The target is a YafQ family toxin from a bacterial type II toxin-antitoxin system.

Target sequence: MLTPEKSTQFKRDQRKAEKQGKDFAKLRDVIKLLLEEKPLPQKCVDHLLSGNWKGYRDCHIENDWVLIYKIDKSQKVLLLQRLGSHAELFG

Starting nanobody, numbered sequentially along the chain: QLQLQESGPGLVKPSETLSLTCTVSGGSVSERFGLVGWIRQPPGKGLEWIGHIYNGRFTYYEPSLENRVTISVDTSKNQFSLKLSSVTAADTAVYYCAREDLFTPTEHRGQGTLVTVSS

Computed backbone of the complex, before any changes:
């Protein structure tokens, strides 16, 4: 099981998502799978990022609600980096 | 309802160890998916995160403090603690214990306790 860490920006992203009325139960389900090191459902379109995001992964909580995260296997840490729409994160 | 209360000395001498305890009521200190930890606010500055313990077992500390900080849990007393060694005047702050939810932005925070580092 990984140890979670929330970045400062992720905490701000969570507050924004709350104001937007997002369903945090969907986020919870994805994070629980990641913490347990279980594969994400195919619909999450989980994949590696490149460039400035090298080492990070992108998965979809729902169609336009994206989690950017990183796993440090040596320290067993799940870093929750960003949470938001494609436009907010990549736009 | 979940409540957190800080306790410990308000005055610590330079080079000594700052030691605080947080007593949790209305919930468990080792709750699954719970993050309990410490935040501080130096005079005239914003809040600074110190560290947390996840699920009562796994610690993570602010990198600049990790050499000096220990957070630990006493499940029998439903408490968690902060020890910060080799303190200087820069460690003077209001210290808050806090419980974060991992999945939502919800946070519960104690009322805070001023710790002054002075001769």
């Amino acid at each position: 099981m990984l140890t979670p860490e929330k970045s400062t920006q992720f905490k701000r992203d969570q507050r924004k998502a709350e104001k937007q009325g997002k369903d945090f139960a969907k986020l919870r389900d994805v994070i629980k799978l990641l913490l347990e090191e279980k594969p994400l459902p195919q619909k999450c379109v989980d994949h590696l990022l490149s460039g400035n995001w090298k080492g990070y992964r992108d998965c979809h909580i729902e169609n336009d609600w994206v989690l950017i995260y990183k796993i440090d296997k040596s320290q067993k840490v799940l870093l929750l980096q960003r949470l938001g729409s494609h436009a907010e994160l990549f736009g | 309802q979940l409540q957190l209360q800080e306790s410990g000395p308000g005055l610590v001498k330079p080079s000594e160890t700052l030691s605080l305890t947080c007593t949790v009521s209305g919930g468990s200190v080792s709750e699954r998916f719970g993050l309990v930890g410490w935040i501080r606010q130096p005079p005239g500055k914003g809040l600074e995160w110190i560290g947390h313990i996840y699920n009562g077992r796994f610690t993570y500390y602010e990198p600049s403090l990790e050499n000096r900080v220990t957070i630990s849990v006493d499940t029998s007393k439903n408490q968690f603690s902060l020890k910060l060694s080799s303190v200087t005047a820069a460690d003077t702050a209001v210290y808050y214990c806090a419980r974060e939810d991992l999945f939502t932005p919800t946070e519960h925070r104690g009322q805070g306790t001023l710790v002054t580092v002075s001769s």

All structures and outcomes here are computed predictions, and none has been checked by experiment.

## Step 1: Positions 33 and 54

The binder's Phe33, in CDR1, rests against target Lys32, and its Tyr54, in CDR2, covers target Thr3 and Pro4. What follows from Phe33Tyr and Tyr54Ile?

The variant ranks worse, so the starting design remains the incumbent, or best so far. It cannot be placed reliably on the target, which leaves no contacts to explain the loss.

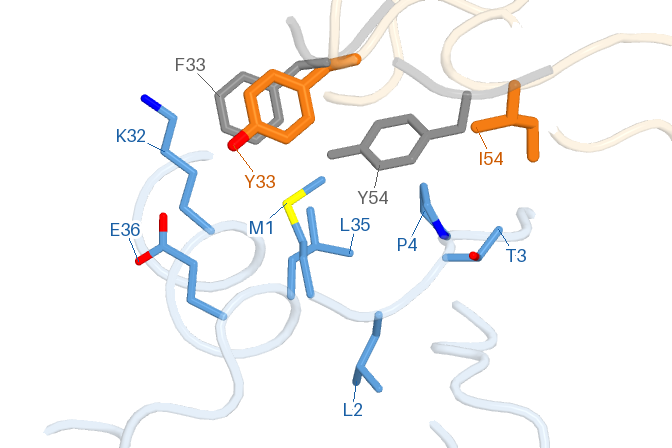
Tyr54Ile and Phe33Tyr near target Thr3, Pro4 and Lys32, with old side chains gray, new ones orange and target residues blue. Here and below, any dashes link polar atoms that lie close in one sampled model; the discussion ignores those that don't recur across predictions.

## Step 2: Two CDR1 sites

What if Phe33Tyr, beside target Lys32, comes instead with Val36Trp, at a binder position that has no lasting target contact?

The modelled interaction gets much stronger, and both substitutions are carried forward. Tyr33 touches target Leu35 as well as Lys32, while Trp36 has no stable partner. Binder Leu102 and Thr104 gain backbone hydrogen bonds to target Lys6, although Leu102 stops packing against it and binder Glu100 loses its salt bridges to target Lys6 and Lys11. Wider coverage by Tyr33 or an indirect effect of Trp36 on the loops could be responsible.

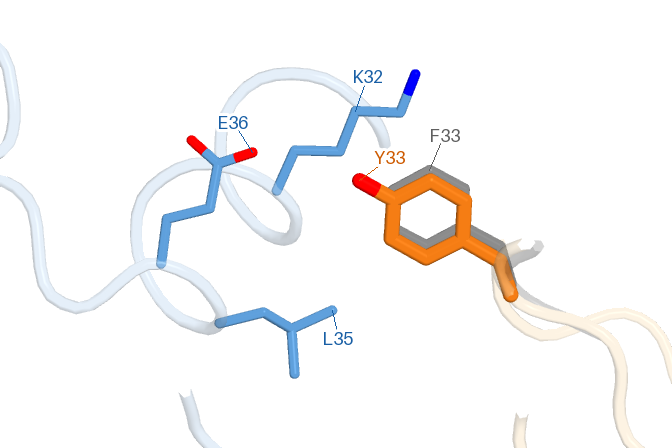
Phe33Tyr beside target Lys32, Leu35 and Glu36.

## Step 3: Positions 60 and 101

Binder Tyr60, in CDR2, lies against target Glu5, and Asp101, in CDR3, makes a backbone hydrogen bond to target Lys6. How do Tyr60Trp and Asp101Thr fare?

They rank far worse than the incumbent. No dependable binding geometry emerges, so it is unclear whether the bulkier ring, the lost charge or both are at fault.

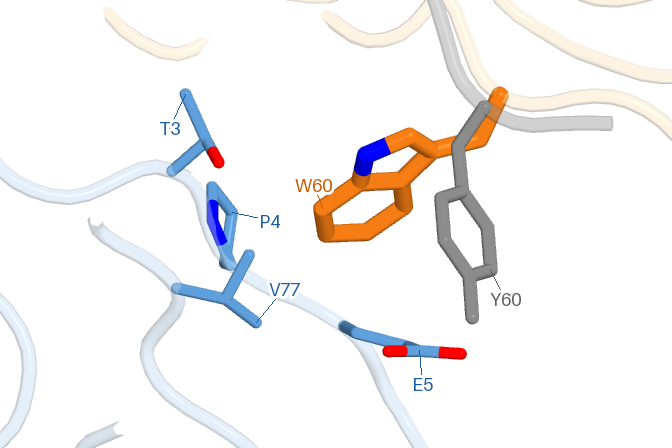
Tyr60Trp with target Thr3, Pro4, Glu5 and Val77.

## Step 4: The middle of CDR3

Binder Leu102 touches target Pro4, and binder Phe103 sits against Arg28, Ile31 and Lys32 on a target helix. Both make backbone hydrogen bonds to target Gln14. What do Leu102Val and Phe103Glu do?

Together they are predicted to impair binding severely. The Gln14 bonds survive and Val102 touches target Pro4 and Ile31, but Glu103 meets target Leu27 and Arg28, giving up Ile31 and Lys32. Links from binder Arg32 to target Glu36 and from binder His52 to target Glu5 also break. A carboxylate is probably a poor replacement for a ring covering nonpolar surface, though the shorter valine may contribute.

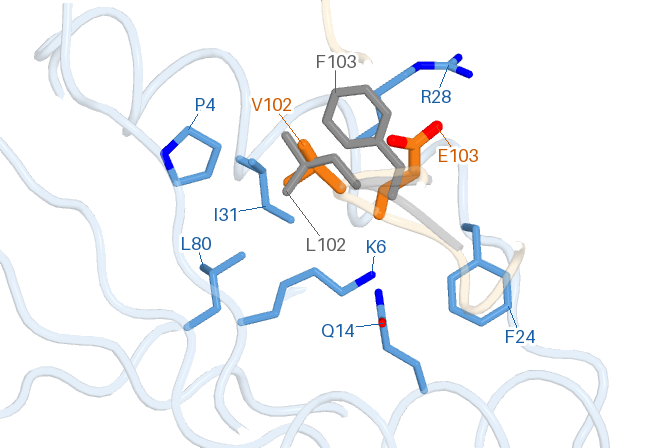
Phe103Glu and Leu102Val among target Pro4, Gln14, Arg28 and Ile31.

## Step 5: Positions 54 and 104

Binder Tyr54 covers target Thr3 and Pro4, while binder Thr104 touches target Phe24 and makes a backbone hydrogen bond to Lys6. Where do Tyr54Trp and Thr104Asn leave the design?

It ranks far worse. Yet Trp54 adds target Met1 and Leu35, Asn104 keeps the threonine's contacts, and binder Leu102 settles against target Lys6. The contacts do not explain this result, and a broader footprint evidently guarantees nothing.

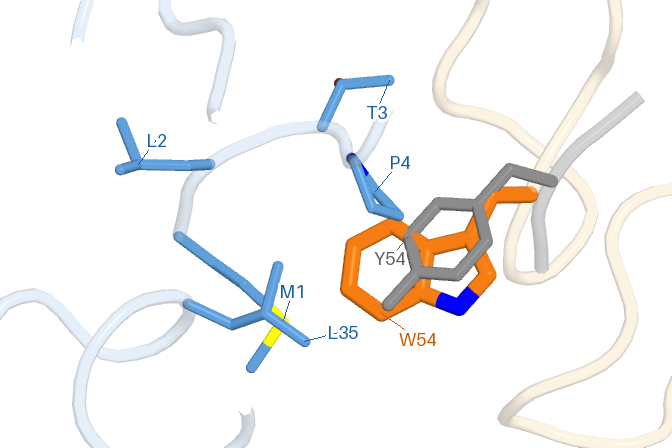
Tyr54Trp near target Met1, Thr3, Pro4 and Leu35.

## Step 6: Further along CDR3

Binder Thr104 and Pro105 share target Phe24, and the proline also lies along the target helix bearing Gln14, Arg15 and Glu18. What is the effect of Thr104Lys with Pro105Ala?

The modelled interaction gets much weaker. Neither new residue touches Phe24, although Ala105 stays on the helix with a backbone hydrogen bond to Glu18. Binder Phe103 loses its bond to target Gln14, and binder Phe58 leaves target Thr3. Uncovering Phe24 and removing proline's rigidity are both plausible causes.

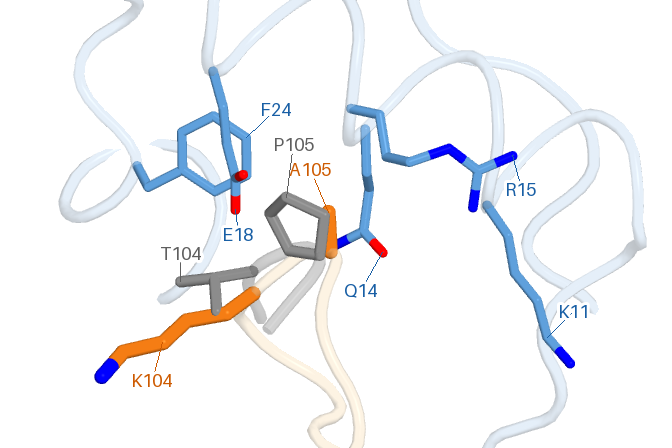
Pro105Ala and Thr104Lys facing target Gln14, Arg15, Glu18 and Phe24.

## Step 7: Hydroxyls in CDR2

Binder Tyr54 contacts target Thr3 and Pro4, and binder Phe58 also meets Thr3. Does moving a hydroxyl between these rings, through Tyr54Phe and Phe58Tyr, matter?

The ranking is essentially unchanged, and the incumbent stays. Both rings keep their partners, while binder Phe54 and Asn55 pick up target Met1. Neither hydroxyl seems decisive.

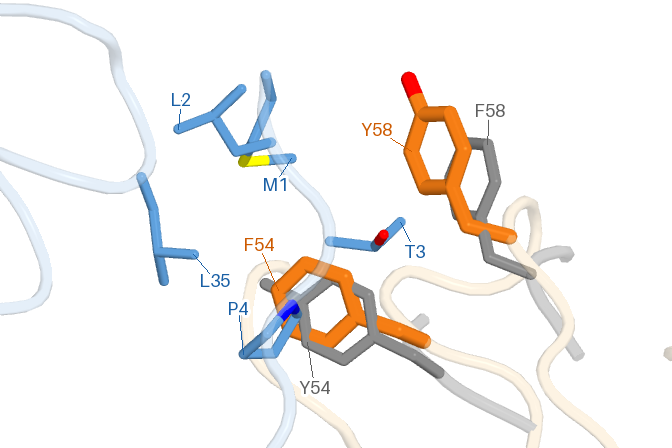
Tyr54Phe and Phe58Tyr beside target Met1, Thr3 and Pro4.

## Step 8: Charges for rings

Binder Tyr33 leans on target Lys32 and Leu35, and binder Tyr60 on target Glu5. What happens when Tyr33Asp and Tyr60Lys put charges in their place?

Predicted binding stays about level, and neither substitution is kept. Asp33 forms a salt bridge with target Arg28, Lys60 forms one with target Glu5, and binder Glu100 regains its bridge to target Lys6. Meanwhile binder Arg32, His52 and Leu102 lose polar links to target Glu36, Glu5 and Lys6, respectively. The new charge pairs may simply offset the lost bonds and ring contacts.

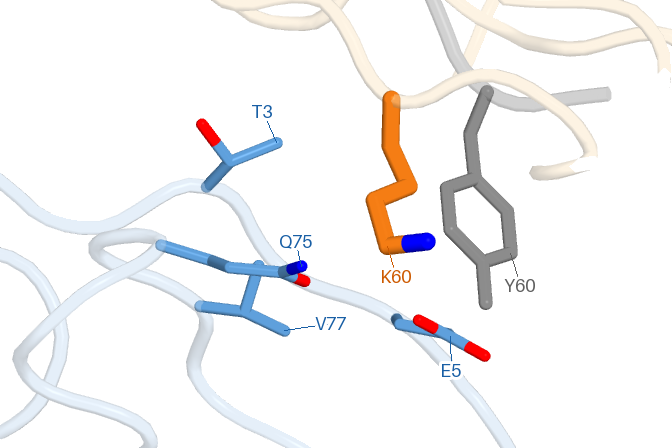
Tyr60Lys with target Thr3, Glu5, Gln75 and Val77.

## Step 9: Positions 34 and 60

Gly34, in CDR1, has no persistent target contact, whereas binder Tyr60 lies against target Glu5. How does the design respond to Gly34Tyr and Tyr60His?

It ranks better and becomes the incumbent. His60 both touches Glu5 and hydrogen bonds to it, while Tyr34 finds no regular partner. Binder Glu100 recovers its salt bridges to target Lys6 and Lys11, and binder Arg32 loses its bridge to target Glu36. Histidine may place a donor conveniently near the Glu5 carboxylate, but replacing a flexible glycine could also steady CDR1.

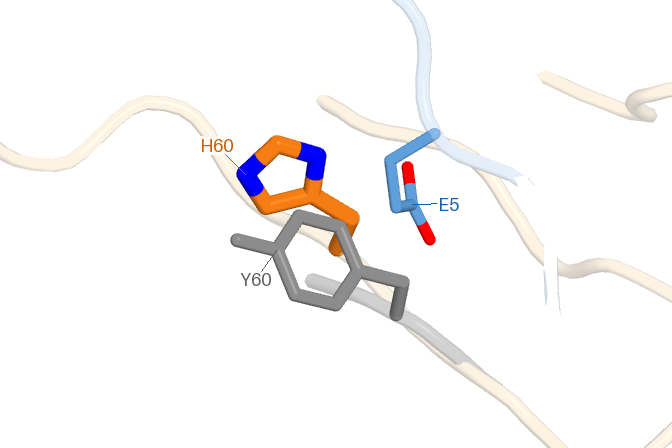
Tyr60His next to target Glu5.

## Step 10: Positions 33 and 60

Binder Tyr33 covers target Lys32 and Leu35, and binder His60 bonds to target Glu5. What comes of Tyr33Gly with His60Tyr?

The pair is predicted to impair binding. Gly33 holds no contact, and Tyr60 touches target Glu5 and Val77 without the hydrogen bond. Nearby, binder Tyr54 shifts from target Thr3 to Leu35, and binder His52 bonds to the backbone of target Pro4. Losing the ring at 33, the bond at 60 or both probably accounts for the decline.

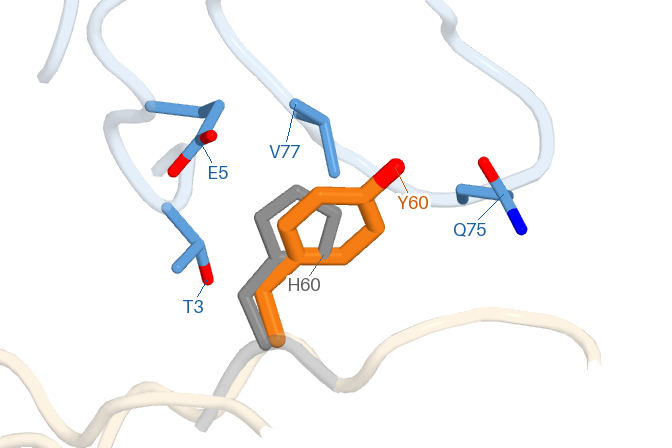
His60Tyr near target Thr3, Glu5 and Val77, with the old binder laid onto the new pose.

## Step 11: Positions 54 and 100

Binder Tyr54 lies over target Thr3 and Pro4, and Glu100, in CDR3, pairs with target Lys6 and Lys11. Which way do Tyr54Ile and Glu100Thr move the prediction?

The modelled interaction gets stronger, and both substitutions join the incumbent. Ile54 keeps Pro4, and Thr100 rests against Lys6 without either salt bridge. Binder His52 switches its hydrogen bond from target Glu5 to the Pro4 backbone, while binder Asn55 and Phe58 reach target Met1. A smaller residue at 54 may let CDR2 settle against the target's N-terminus. Tyr54Ile also appears in the losing pair of step 1, so any benefit seems to depend on the surrounding sequence.

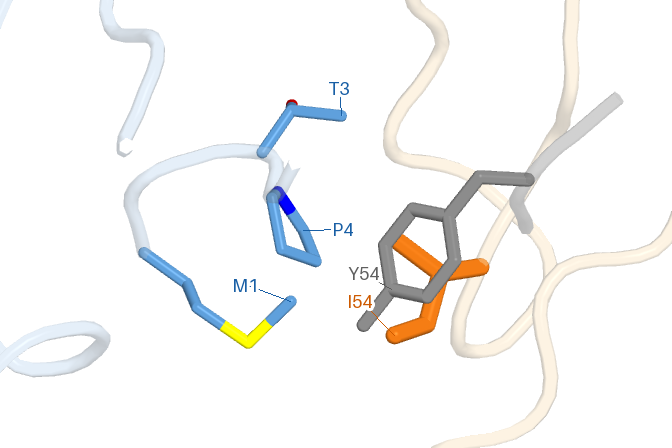
Tyr54Ile beside target Met1, Thr3 and Pro4.

## Step 12: Two phenylalanines

Asn55, in CDR2, touches target Met1, and binder Thr104 engages target Lys6 and Phe24. How do Asn55Phe and Thr104Phe compare?

The variant ranks far worse. Phe55 spreads over target Met1, Thr3 and Pro4, while Phe104 keeps Phe24 but loses the backbone hydrogen bond to Lys6. Binder His52 returns from target Pro4 to Glu5, and binder Phe58 and His60 lose target Met1 and Thr3, respectively. Added bulk may be displacing either loop.

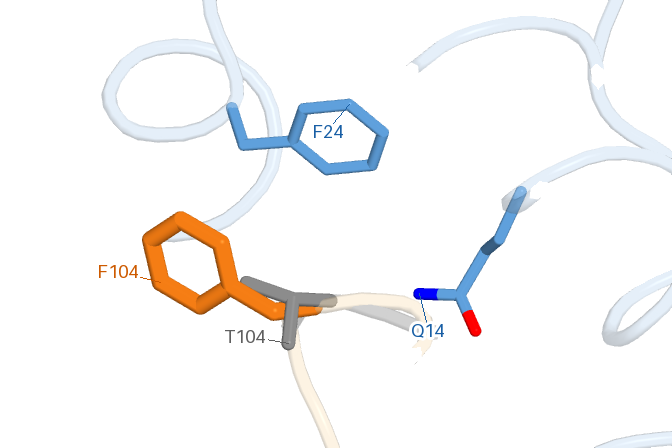
Thr104Phe with target Gln14 and Phe24.

## Step 13: Leucine and serine

Binder Phe58 spans target Met1 and Thr3, and binder Thr100 meets target Lys6. What results from trimming both, with Phe58Leu and Thr100Ser?

This is predicted to impair binding. Leu58 retains only Met1, Ser100 has no consistent contact, and binder Asn55 lets go of Met1. The ring and the threonine methyl may each supply useful packing.

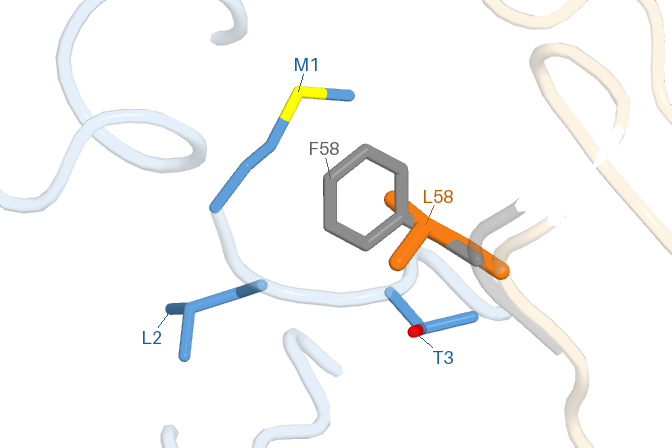
Phe58Leu near target Met1, Leu2 and Thr3.

## Step 14: Leucine and asparagine

Does the answer change if Phe58Leu, at target Met1 and Thr3, comes with Thr100Asn, replacing the threonine against target Lys6?

Again the variant ranks worse than the incumbent. Leu58 keeps both partners this time, but Asn100 only grazes target Lys11, which loses its salt bridge with binder Glu107. Binder Asn55 and His60 also lose target Met1 and Thr3, respectively. The shared leucine is a suspect, but both variants also give up the contact between position 100 and Lys6.

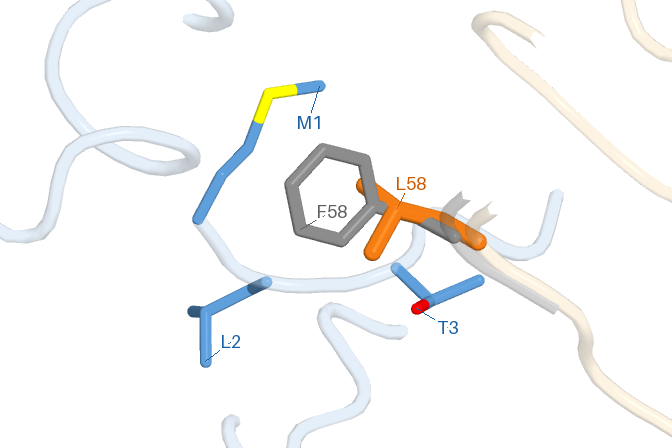
Phe58Leu alongside target Met1, Leu2 and Thr3.

## Step 15: Two tyrosines

Binder His60 bonds to target Glu5 and touches Thr3 and Val77. Binder Leu102 nestles among target Pro4, Lys6 and Ile31, with a backbone hydrogen bond to Gln14. What do His60Tyr and Leu102Tyr bring?

The modelled interaction becomes far weaker, and the binder's placement is too uncertain to read contacts. Tyrosine may be too large for the leucine's site, though His60Tyr could share the blame.

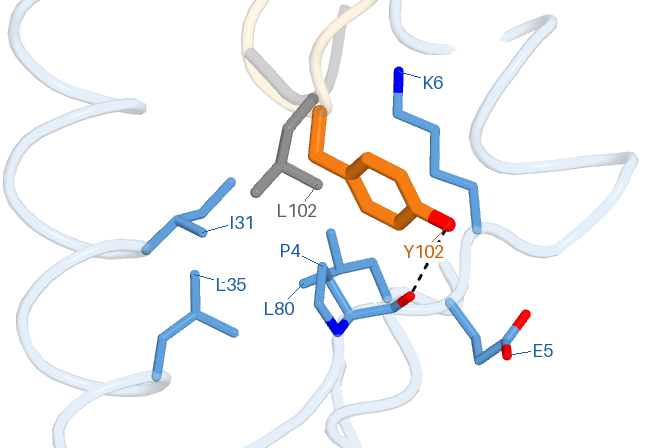
Leu102Tyr among target Pro4, Lys6, Ile31 and Leu80.

## Step 16: Positions 33 and 102

With binder Tyr33 against target Lys32 and Leu35, and binder Leu102 against target Pro4, Lys6 and Ile31, how do Tyr33Phe and Leu102Asp perform?

They are predicted to impair binding greatly, and the incumbent stands. No trustworthy arrangement of the complex appears. A charge beside nonpolar Pro4 and Ile31 seems a likelier cause than the missing hydroxyl, but neither substitution is tested alone.

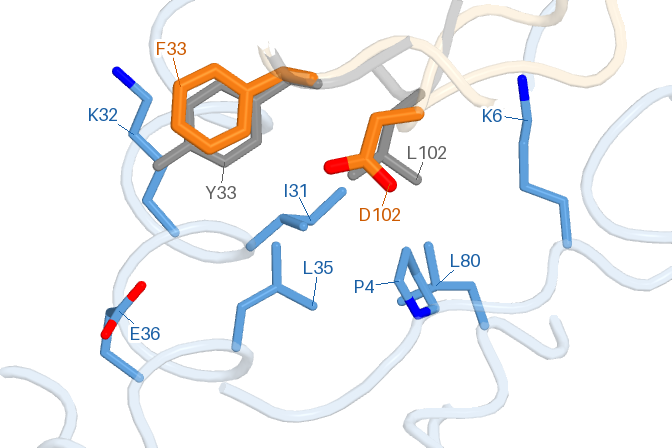
Leu102Asp and Tyr33Phe near target Pro4, Ile31, Lys32 and Leu35, with the variant laid onto the earlier design's pose.

## What the predictions favor

The best design is that of step 11, which ranks far better than the start and carries Phe33Tyr, Gly34Tyr, Val36Trp, Tyr54Ile, Tyr60His and Glu100Thr.

Its sequence: QLQLQESGPGLVKPSETLSLTCTVSGGSVSERYYLWGWIRQPPGKGLEWIGHIINGRFTHYEPSLENRVTISVDTSKNQFSLKLSSVTAADTAVYYCARTDLFTPTEHRGQGTLVTVSS

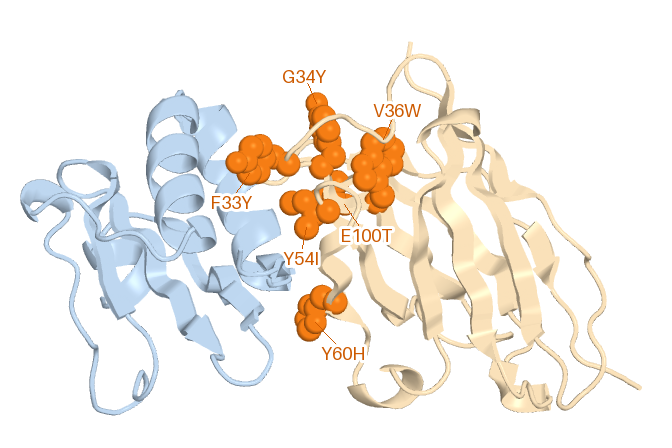
The whole final complex, with the target pale blue, the binder pale orange and side chains that differ from the start as orange spheres.

The predictions favor a CDR3 that makes backbone hydrogen bonds to target Lys6 and Gln14 while covering nonpolar surface. It offers an aliphatic Leu102 to target Pro4 and Ile31, an aromatic Phe103 to target Arg28, Ile31 and Lys32, and compact Thr104 and Pro105 to target Phe24. On either side, binder Thr100 meets target Lys6 and binder Glu107 pairs with target Lys11.

In CDR2 they favor nonpolar Ile54 and Phe58 over the target's N-terminus, and a hydrogen bond donor such as His60 facing target Glu5. In CDR1, Tyr33 covers target Lys32 and Leu35, while any help from binder Tyr34 and Trp36 is probably indirect.

Because the substitutions come in pairs, individual preferences remain inferences. The predictions argue against acidic residues at binder positions 102 and 103, large side chains at 102 and 104, removing Pro105, and shrinking Phe58. Extra contacts or salt bridges alone do not ensure stronger predicted binding.